# Editing a nanobody against a cis-CaaD-like tautomerase domain

The target is a tautomerase cis-CaaD-like domain-containing protein from Opisthokonta.

Target sequence, possibly a single domain of the protein: MSQSTVCITLYIFRGNPDFYFARHVLAYFTSPEDPGFHETVHAQHEDEGDPWKVDRIHRRVDWALSATYLSHVNVGAVKVWKGREMEPVNVVAATPVEGREKMSDWNCQTFILEGLQALVSEGIRRWSGMTLLKGS

Starting nanobody, numbered sequentially along the chain: QVQLQESGGGLVQPGGSLRLSCAASGSVSKFYSMGWYRQTPGNQRELVATIFPRGKPAYADSLKGRFTISRENAENTVYLQMNSLKPEDTAIYYCKYMRNGRIDLDDDYWGQGTQVTVSS

The two are predicted to dock like this:
Amino acid sequence: MSQSTVCITLYIFRGNPDFYFARHVLAYFTSPEDPGFHETVHAQHEDEGDPWKVDRIHRRVDWALSATYLSHVNVGAVKVWKGREMEPVNVVAATPVEGREKMSDWNCQTFILEGLQALVSEGIRRWSGMTLLKGS
Amino acid sequence: QVQLQESGGGLVQPGGSLRLSCAASGSVSKFYSMGWYRQTPGNQRELVATIFPRGKPAYADSLKGRFTISRENAENTVYLQMNSLKPEDTAIYYCKYMRNGRIDLDDDYWGQGTQVTVSS
């Protein structure tokens, strides 16, 4: 049984105005062993005060071409058994969002940070290899 | 659209105070950000202050403590309280209505501007 690598890249988008806390962040998952594997996960809501929703996109997107693109950073990778590439995606996507619209210091950035923290916790037990940059 | 009506500009002596108002009307959302920018001749508009939909203010670093932005919940109106005014605050002040949290460009709207002049 062979392994696949799931690479994780964060894309960061300017706020309007561009204060660091107003920036949007999403996670983009790819696999060199499966060129067709492209997954996007982020939290968003229609307007401030509305419930947060986990949004998932299951196709290739070149996020660097977005009008508000600021930067991106490769935060690491996980190794999974072939056919299980969605597992790290699902860990991040399972980050709780219910009720978070009531928390003034919680946003799409916090969603990503909590998701990556969960990924580290799960990866120690579930996958044979994981490399994530701490503090990103 | 969105139409923005600014008011409160004028002539004031150094050390004085002014309160600018901006009312948004038309196709407005209760959760958009509103803010103030200012412009002197030959320069780009610079951020002064913004208030985010839930009432969080943010200010340009250079304006520490002299200006306060606030929002009237029911009317999509924002205020800029300007205290301890200095001659270098002389500018045209523009209201801006803007949407945040989007990856793509959104509709931003500008007011016509109101002149603030600080002179002895």

All structures and outcomes described here are model predictions, not laboratory measurements.

## Step 1: p.Arg99Glu

The edit p.Arg99Glu, in CDR3, is predicted to impair binding. Arg99 forms salt bridges with the target's Glu46 and Asp47 and hydrogen bonds to its Asn16 and Glu46. With glutamate, the model cannot place the binder reliably. A negative charge facing this acidic loop probably turns attraction into repulsion. Arg99 stays.

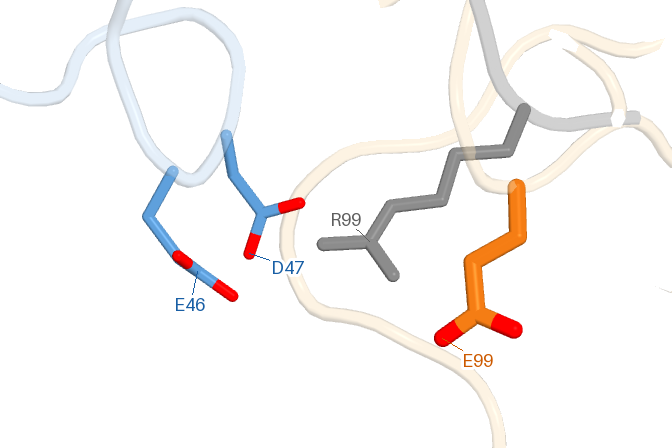
The edit p.Arg99Glu laid onto the earlier pose near Glu46 and Asp47, with the old side chain gray, the new one orange and target residues blue. Here and below, any dashes link polar atoms that lie close in one sampled model; only those that persist from model to model count as bonds in the text.

## Step 2: p.Asp108Arg

Also in CDR3, p.Asp108Arg is predicted to impair binding. Asp108 hydrogen bonds to the target's Asn16, and the variant has no dependable pose. Aspartate is a compact acceptor for an asparagine amide, a role that a long, positive donor is unlikely to fill. The edit is dropped.

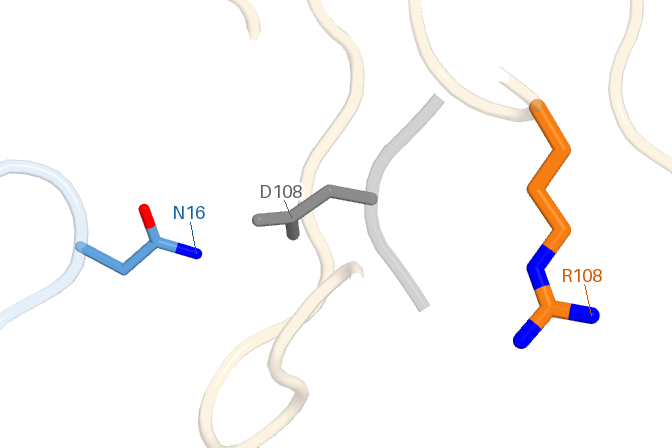
The edit p.Asp108Arg laid onto the earlier pose, beside the target's Asn16.

## Step 3: p.Tyr59Phe

With p.Tyr59Phe in CDR2, predicted binding is about the same. Either ring only grazes the target's Phe19, so the tyrosine hydroxyl seems to contribute little. The starting sequence remains the working design.

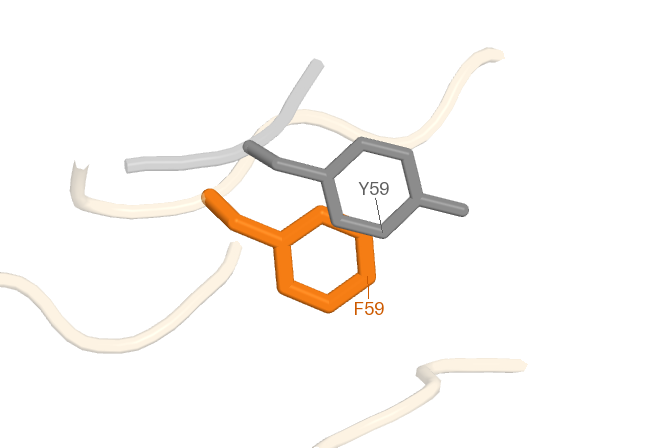
The edit p.Tyr59Phe, with no target residue near enough to draw.

## Step 4: p.Met98Val

The CDR3 edit p.Met98Val is predicted to improve binding. Methionine rests against the target's Asn16 and Pro17, while the shorter valine reaches only Asn16.

In CDR1, Tyr32 and Ser33 gain hydrogen bonds to the target backbone at Ala22 and Asn16, respectively, and Lys30 meets the target's Glu48. The binder's Phe31, Arg54 and Lys56 lose packing against Asp47, Glu48 and Phe21, respectively. A smaller side chain may let CDR1 settle closer to the target. Val98 joins the working design.

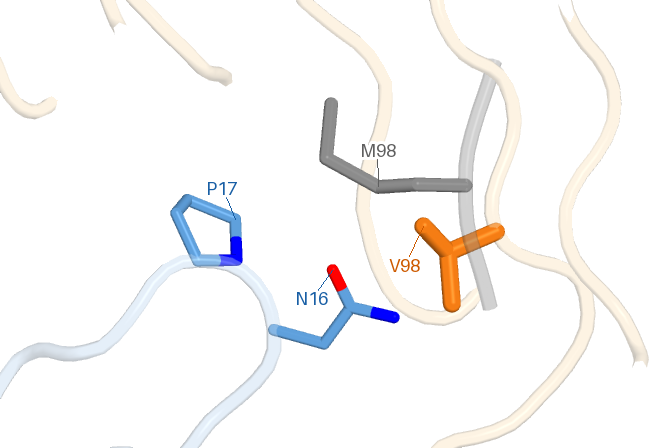
The edit p.Met98Val beside the target's Asn16 and Pro17.

## Step 5: p.Ser29Asp

In CDR1, p.Ser29Asp is predicted to improve binding. Serine only brushes the target's Asp47, and aspartate puts a like charge next to it, which hardly explains a gain.

The neighbors offer a possible reason. The binder's Lys30 trades its packing against Glu48 for a salt bridge with Glu46 and a backbone hydrogen bond to Asp47, and its Arg54 gains a backbone hydrogen bond to Glu48. Asp29 is carried forward.

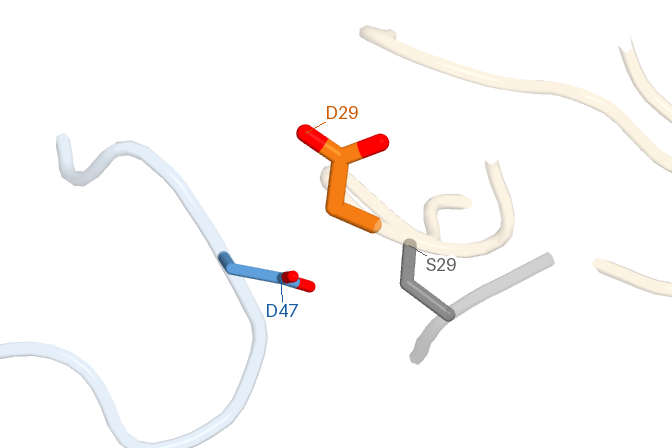
The edit p.Ser29Asp next to the target's Asp47.

## Step 6: p.Asn100Arg/p.Asp104Val

Together, the CDR3 edits p.Asn100Arg/p.Asp104Val are predicted to improve binding. Asn100 has no lasting contact in the working design, whereas arginine reaches the target backbone at Arg14. Asp104 hydrogen bonds to the target's Ser66 and Ala67. Valine instead lies against Phe13 and His24 and makes a backbone hydrogen bond to Thr68.

The binder's Ile103 gives up its packing against Phe13, His24 and Trp63, so valine takes over part of an aromatic patch that suits a nonpolar side chain. The binder's Arg102 also gains a backbone hydrogen bond to Gln44. Neither edit is tested alone, so the credit belongs to the pair, and both are kept.

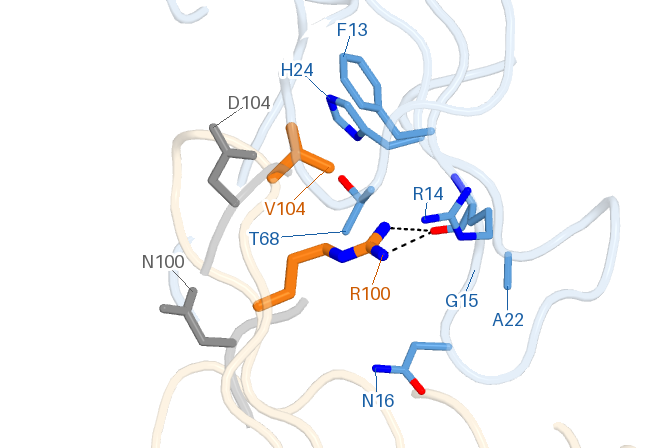
The edits p.Asn100Arg/p.Asp104Val with the target's Phe13, Arg14, Gly15, Asn16, Ala22, His24 and Thr68.

## Step 7: p.Asp29Ser

The reversal p.Asp29Ser leaves predicted binding essentially unchanged. The like-charge pairing with the target's Asp47 disappears, and serine again makes only a glancing contact. Whatever aspartate offered in step 5, it seems unnecessary with the new CDR3. The working design retains Asp29.

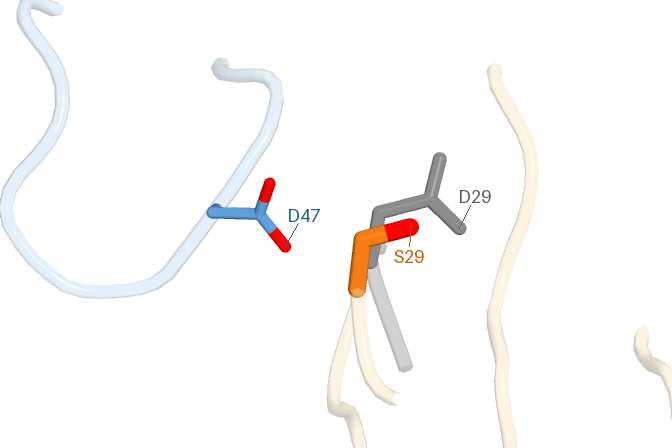
The edit p.Asp29Ser beside the target's Asp47.

## Step 8: p.Pro53Ser

The edit p.Pro53Ser, in CDR2, is predicted to impair binding. Proline sits against the target's Glu48, and serine replaces that packing with a hydrogen bond. The binder's framework residue Arg71 loses its salt bridge to Glu48, and Arg102 loses its bond to Gln44. New packing by the binder's Arg54 and Ile103 apparently does not compensate. Serine may be too small to support Glu48, and Pro53 stays.

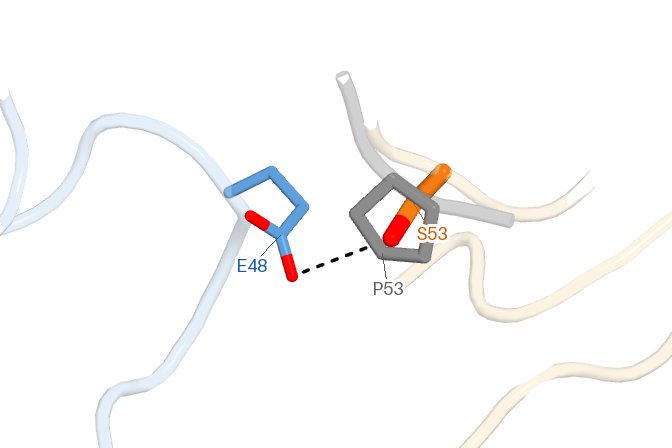
The edit p.Pro53Ser at the target's Glu48.

## Step 9: p.Phe31Ile

In CDR1, p.Phe31Ile is predicted to impair binding severely. Phenylalanine only skims the target's Asp47 and Glu48, and isoleucine skims just Asp47, a small difference for so large an effect.

The binder's Lys30 and Arg54 gain packing along the acidic loop, but Glu48 loses its hydrogen bond with the Arg54 backbone and its salt bridge with Arg71. The ring may help organize these neighbors. The edit is discarded.

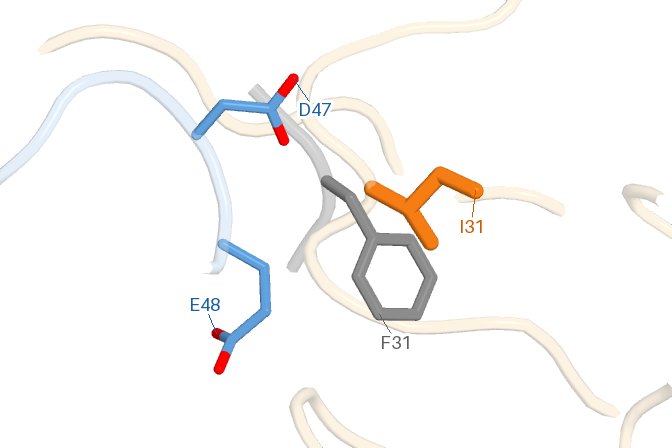
The edit p.Phe31Ile near the target's Asp47 and Glu48.

## Step 10: p.Phe31Tyr

The edit p.Phe31Tyr is also predicted to impair binding by a wide margin. Tyrosine presses more fully against the target's Asp47 and Glu48 and hydrogen bonds to the Glu48 backbone. However, the pose shifts, and the binder's Lys30 loses its bond to Asp47 while Tyr32 leaves Gly15.

Even an added hydroxyl is costly, which suggests that the exact shape at position 31 matters more than its direct contacts. Phe31 remains.

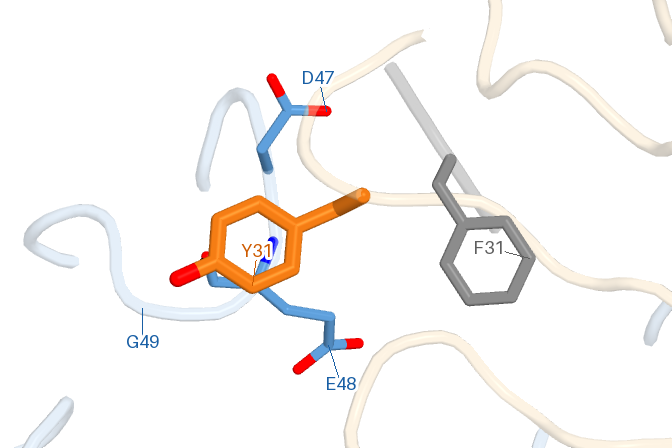
The edit p.Phe31Tyr, with the old binder laid onto the new pose near the target's Asp47, Glu48 and Gly49.

## Step 11: p.Pro53Gln

Predicted binding holds steady with p.Pro53Gln. Glutamine preserves proline's packing against the target's Glu48 and adds a hydrogen bond to His45. Taken with the serine result, this suggests that covering Glu48 matters more than proline's rigidity. The working design keeps Pro53.

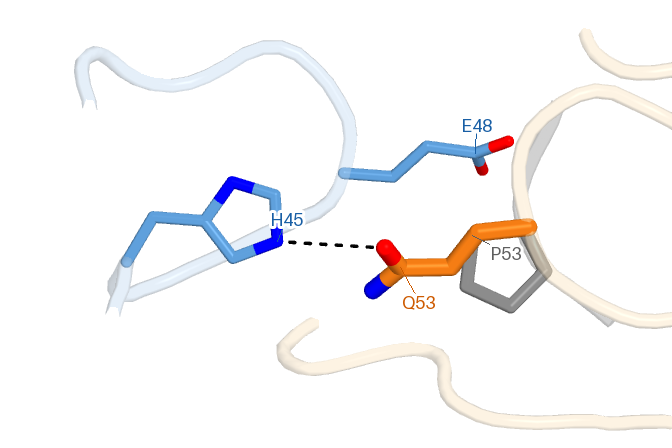
The edit p.Pro53Gln with the target's His45 and Glu48.

## Step 12: p.Lys96Thr

At the base of CDR3, p.Lys96Thr is predicted to impair binding sharply. Lysine hydrogen bonds to the target's Asn16, while threonine makes no stable contact, probably because it is too short.

The binder's Phe52 also loses Pro17, and Arg100 loses its bond to Arg14. Although Arg102 and Ile103 find new packing, the hold on the target's Arg14–Pro17 loop appears to matter more. Lys96 is retained.

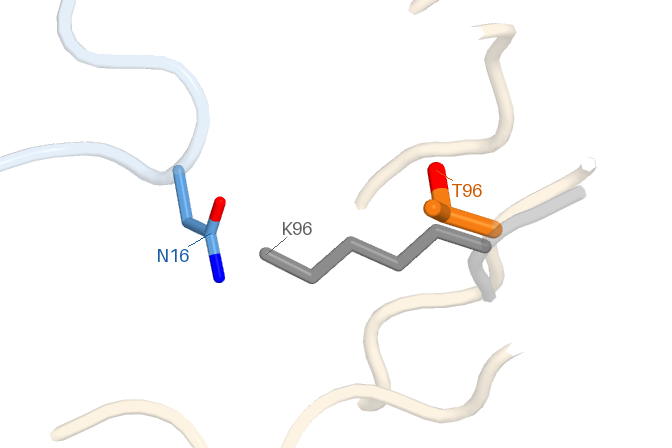
The edit p.Lys96Thr beside the target's Asn16.

## Step 13: p.Asp29Asn

The edit p.Asp29Asn makes no appreciable difference to predicted binding. The neutral amide removes the like charge near the target's Asp47 and hydrogen bonds to Glu46, which the binder's Lys30 now leans against too. Exposed polar contacts compete with water, which may be why this one brings no benefit. Asp29 stays.

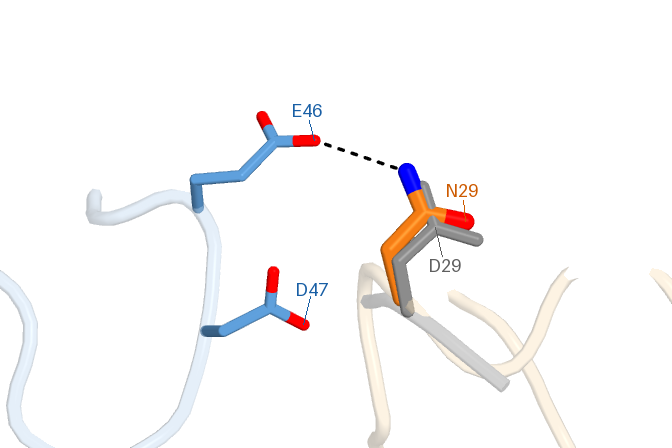
The edit p.Asp29Asn near the target's Glu46 and Asp47.

## Step 14: p.Leu105Tyr

With p.Leu105Tyr in CDR3, predicted binding is much as before. Leucine lies at the very edge of the target's Ser66 and Ala67, and tyrosine finds no consistent partner, though the binder's Ile103 regains Trp63. Position 105 looks peripheral, and the working design is unchanged.

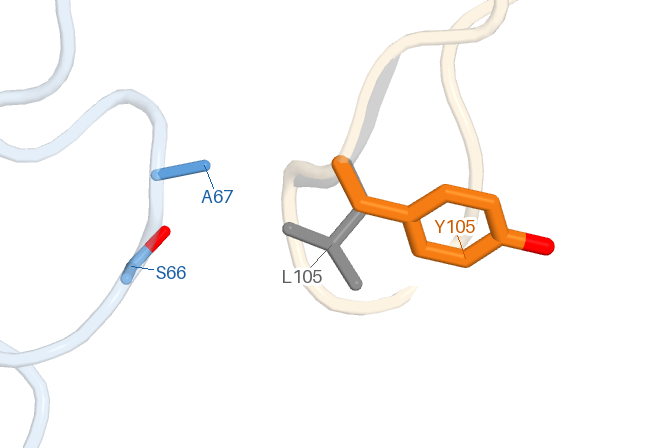
The edit p.Leu105Tyr near the target's Ser66 and Ala67.

## Step 15: p.Thr50Leu/p.Arg102Ser

The pair p.Thr50Leu/p.Arg102Ser is predicted to impair binding greatly. Thr50 in CDR2 rests against the target's Pro17, while Arg102 in CDR3 makes a salt bridge with Asp55 and a backbone hydrogen bond to Gln44. The variant cannot be placed with confidence.

Leucine might crowd Pro17, and serine cannot supply the salt bridge, but the two effects cannot be separated. Neither edit is kept.

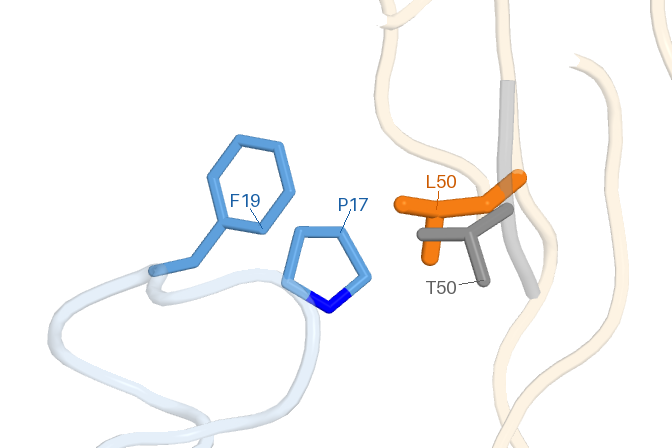
The edit p.Thr50Leu beside the target's Pro17 and Phe19.

## Step 16: p.Phe31Val/p.Leu105Tyr

Combining p.Phe31Val/p.Leu105Tyr is predicted to impair binding. Val31 makes a backbone hydrogen bond to the target's Asp47 in place of the ring's light contacts with Asp47 and Glu48. Tyr105 again has no regular partner. Since Tyr105 alone was neutral, valine is the likelier cause, in keeping with the other replacements of Phe31. Both edits are dropped.

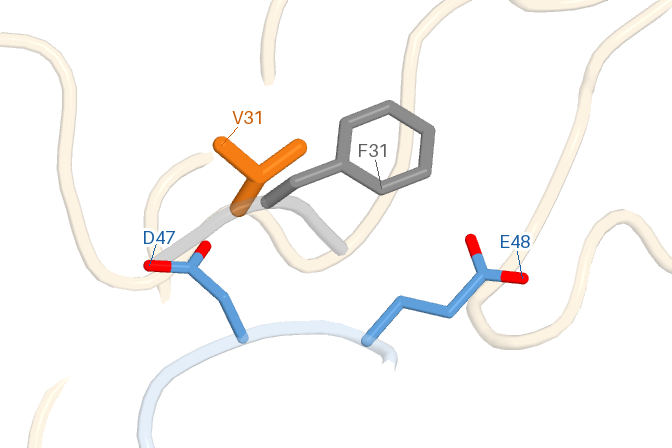
The edit p.Phe31Val near the target's Asp47 and Glu48.

## Step 17: p.Asp29Gly

The edit p.Asp29Gly is predicted to impair binding substantially. Glycine removes the like charge beside the target's Asp47 and makes no lasting contact itself. The binder's Lys30 loses its bond to Asp47, Tyr32 leaves Gly15, and Arg100 lets go of Arg14, despite some new packing by Lys30 and Ile103.

Serine and asparagine are tolerated here, so the missing charge is an unlikely cause. Glycine may instead make CDR1 too flexible. Asp29 remains.

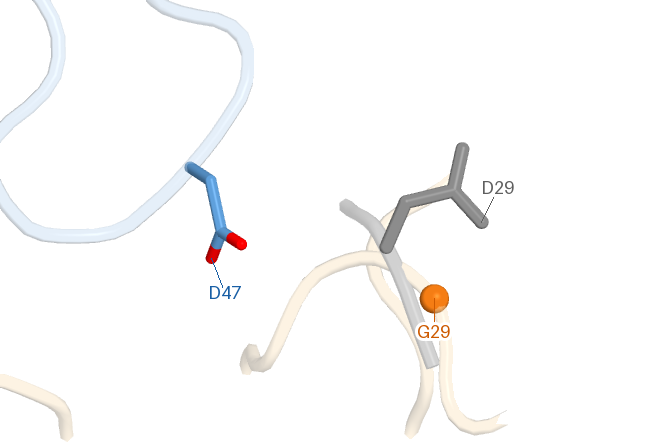
The edit p.Asp29Gly next to the target's Asp47.

## Step 18: p.Ala58Val

In CDR2, p.Ala58Val is predicted to impair binding. Alanine fits against the target's Phe19, and the larger valine reaches Phe21 as well. The binder's Lys56 loses its own contact with Phe21. At the target's Glu48, Arg54 trades its backbone hydrogen bond for packing and a salt bridge, while Arg71 loses its salt bridge. The extra bulk seems to displace neighbors, so Ala58 stays.

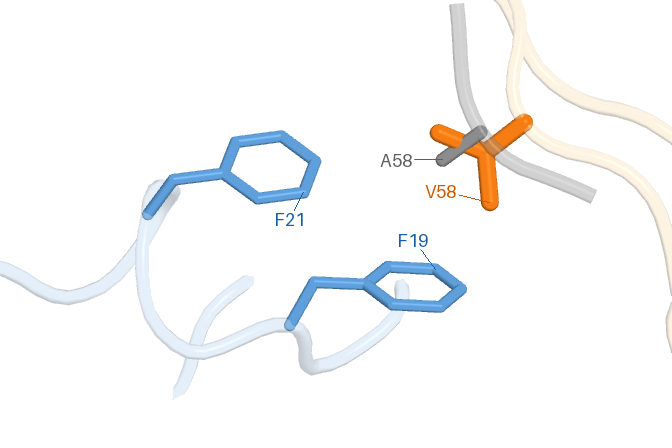
The edit p.Ala58Val against the target's Phe19 and Phe21.

## The final design

The best design is the one reached in step 6, carrying p.Ser29Asp/p.Met98Val/p.Asn100Arg/p.Asp104Val. It is predicted to bind far better than the starting nanobody, and its interface is modelled with confidence.

Final sequence: QVQLQESGGGLVQPGGSLRLSCAASGSVDKFYSMGWYRQTPGNQRELVATIFPRGKPAYADSLKGRFTISRENAENTVYLQMNSLKPEDTAIYYCKYVRRGRIVLDDDYWGQGTQVTVSS

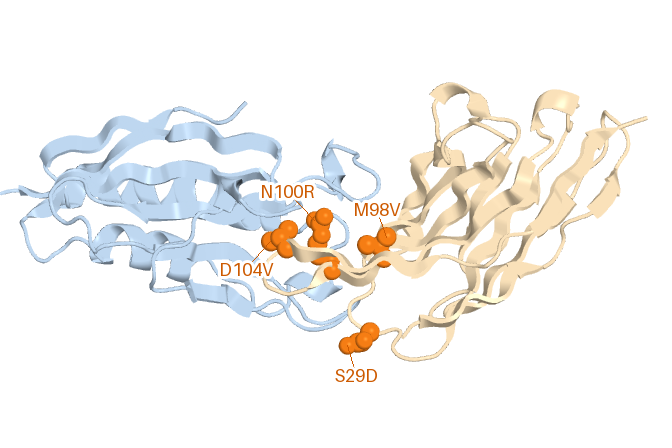
The final complex, with the target pale blue, the binder pale orange and side chains that differ from the start shown as orange spheres.

## What this target wants from a binder

The predictions favor polar partners around the target's Asn16, supplied by the binder's Ser33, Lys96, Asp106 and Asp108, with a compact valine at position 98. The neighboring Pro17, Phe19, Phe21 and Ala22 form a nonpolar surface covered by the binder's Leu47, Thr50, Phe52, Lys56 and Ala58, where a small side chain is preferred at 58.

The target's acidic residues suit positive partners, such as Arg71 for Glu48 and Arg102 for Asp55. Near the Glu46–Glu48 loop, the predictions favor phenylalanine at binder position 31, proline or glutamine at 53, and a small polar residue at 29. Arg100 and Val104 are favored as a pair, reaching the target's Arg14 backbone and its Phe13/His24 patch. Binder positions 59 and 105 tolerate the swaps tried.

The predictions argue against reversing the charge at binder positions 99 or 108, shortening Lys96, replacing Phe31, or combining Leu50 with Ser102. They also disfavor glycine at 29, serine at 53 and valine at 58. Above all, they favor edits that preserve the surrounding contacts, since a new hydrogen bond or extra packing can cost more nearby than it adds.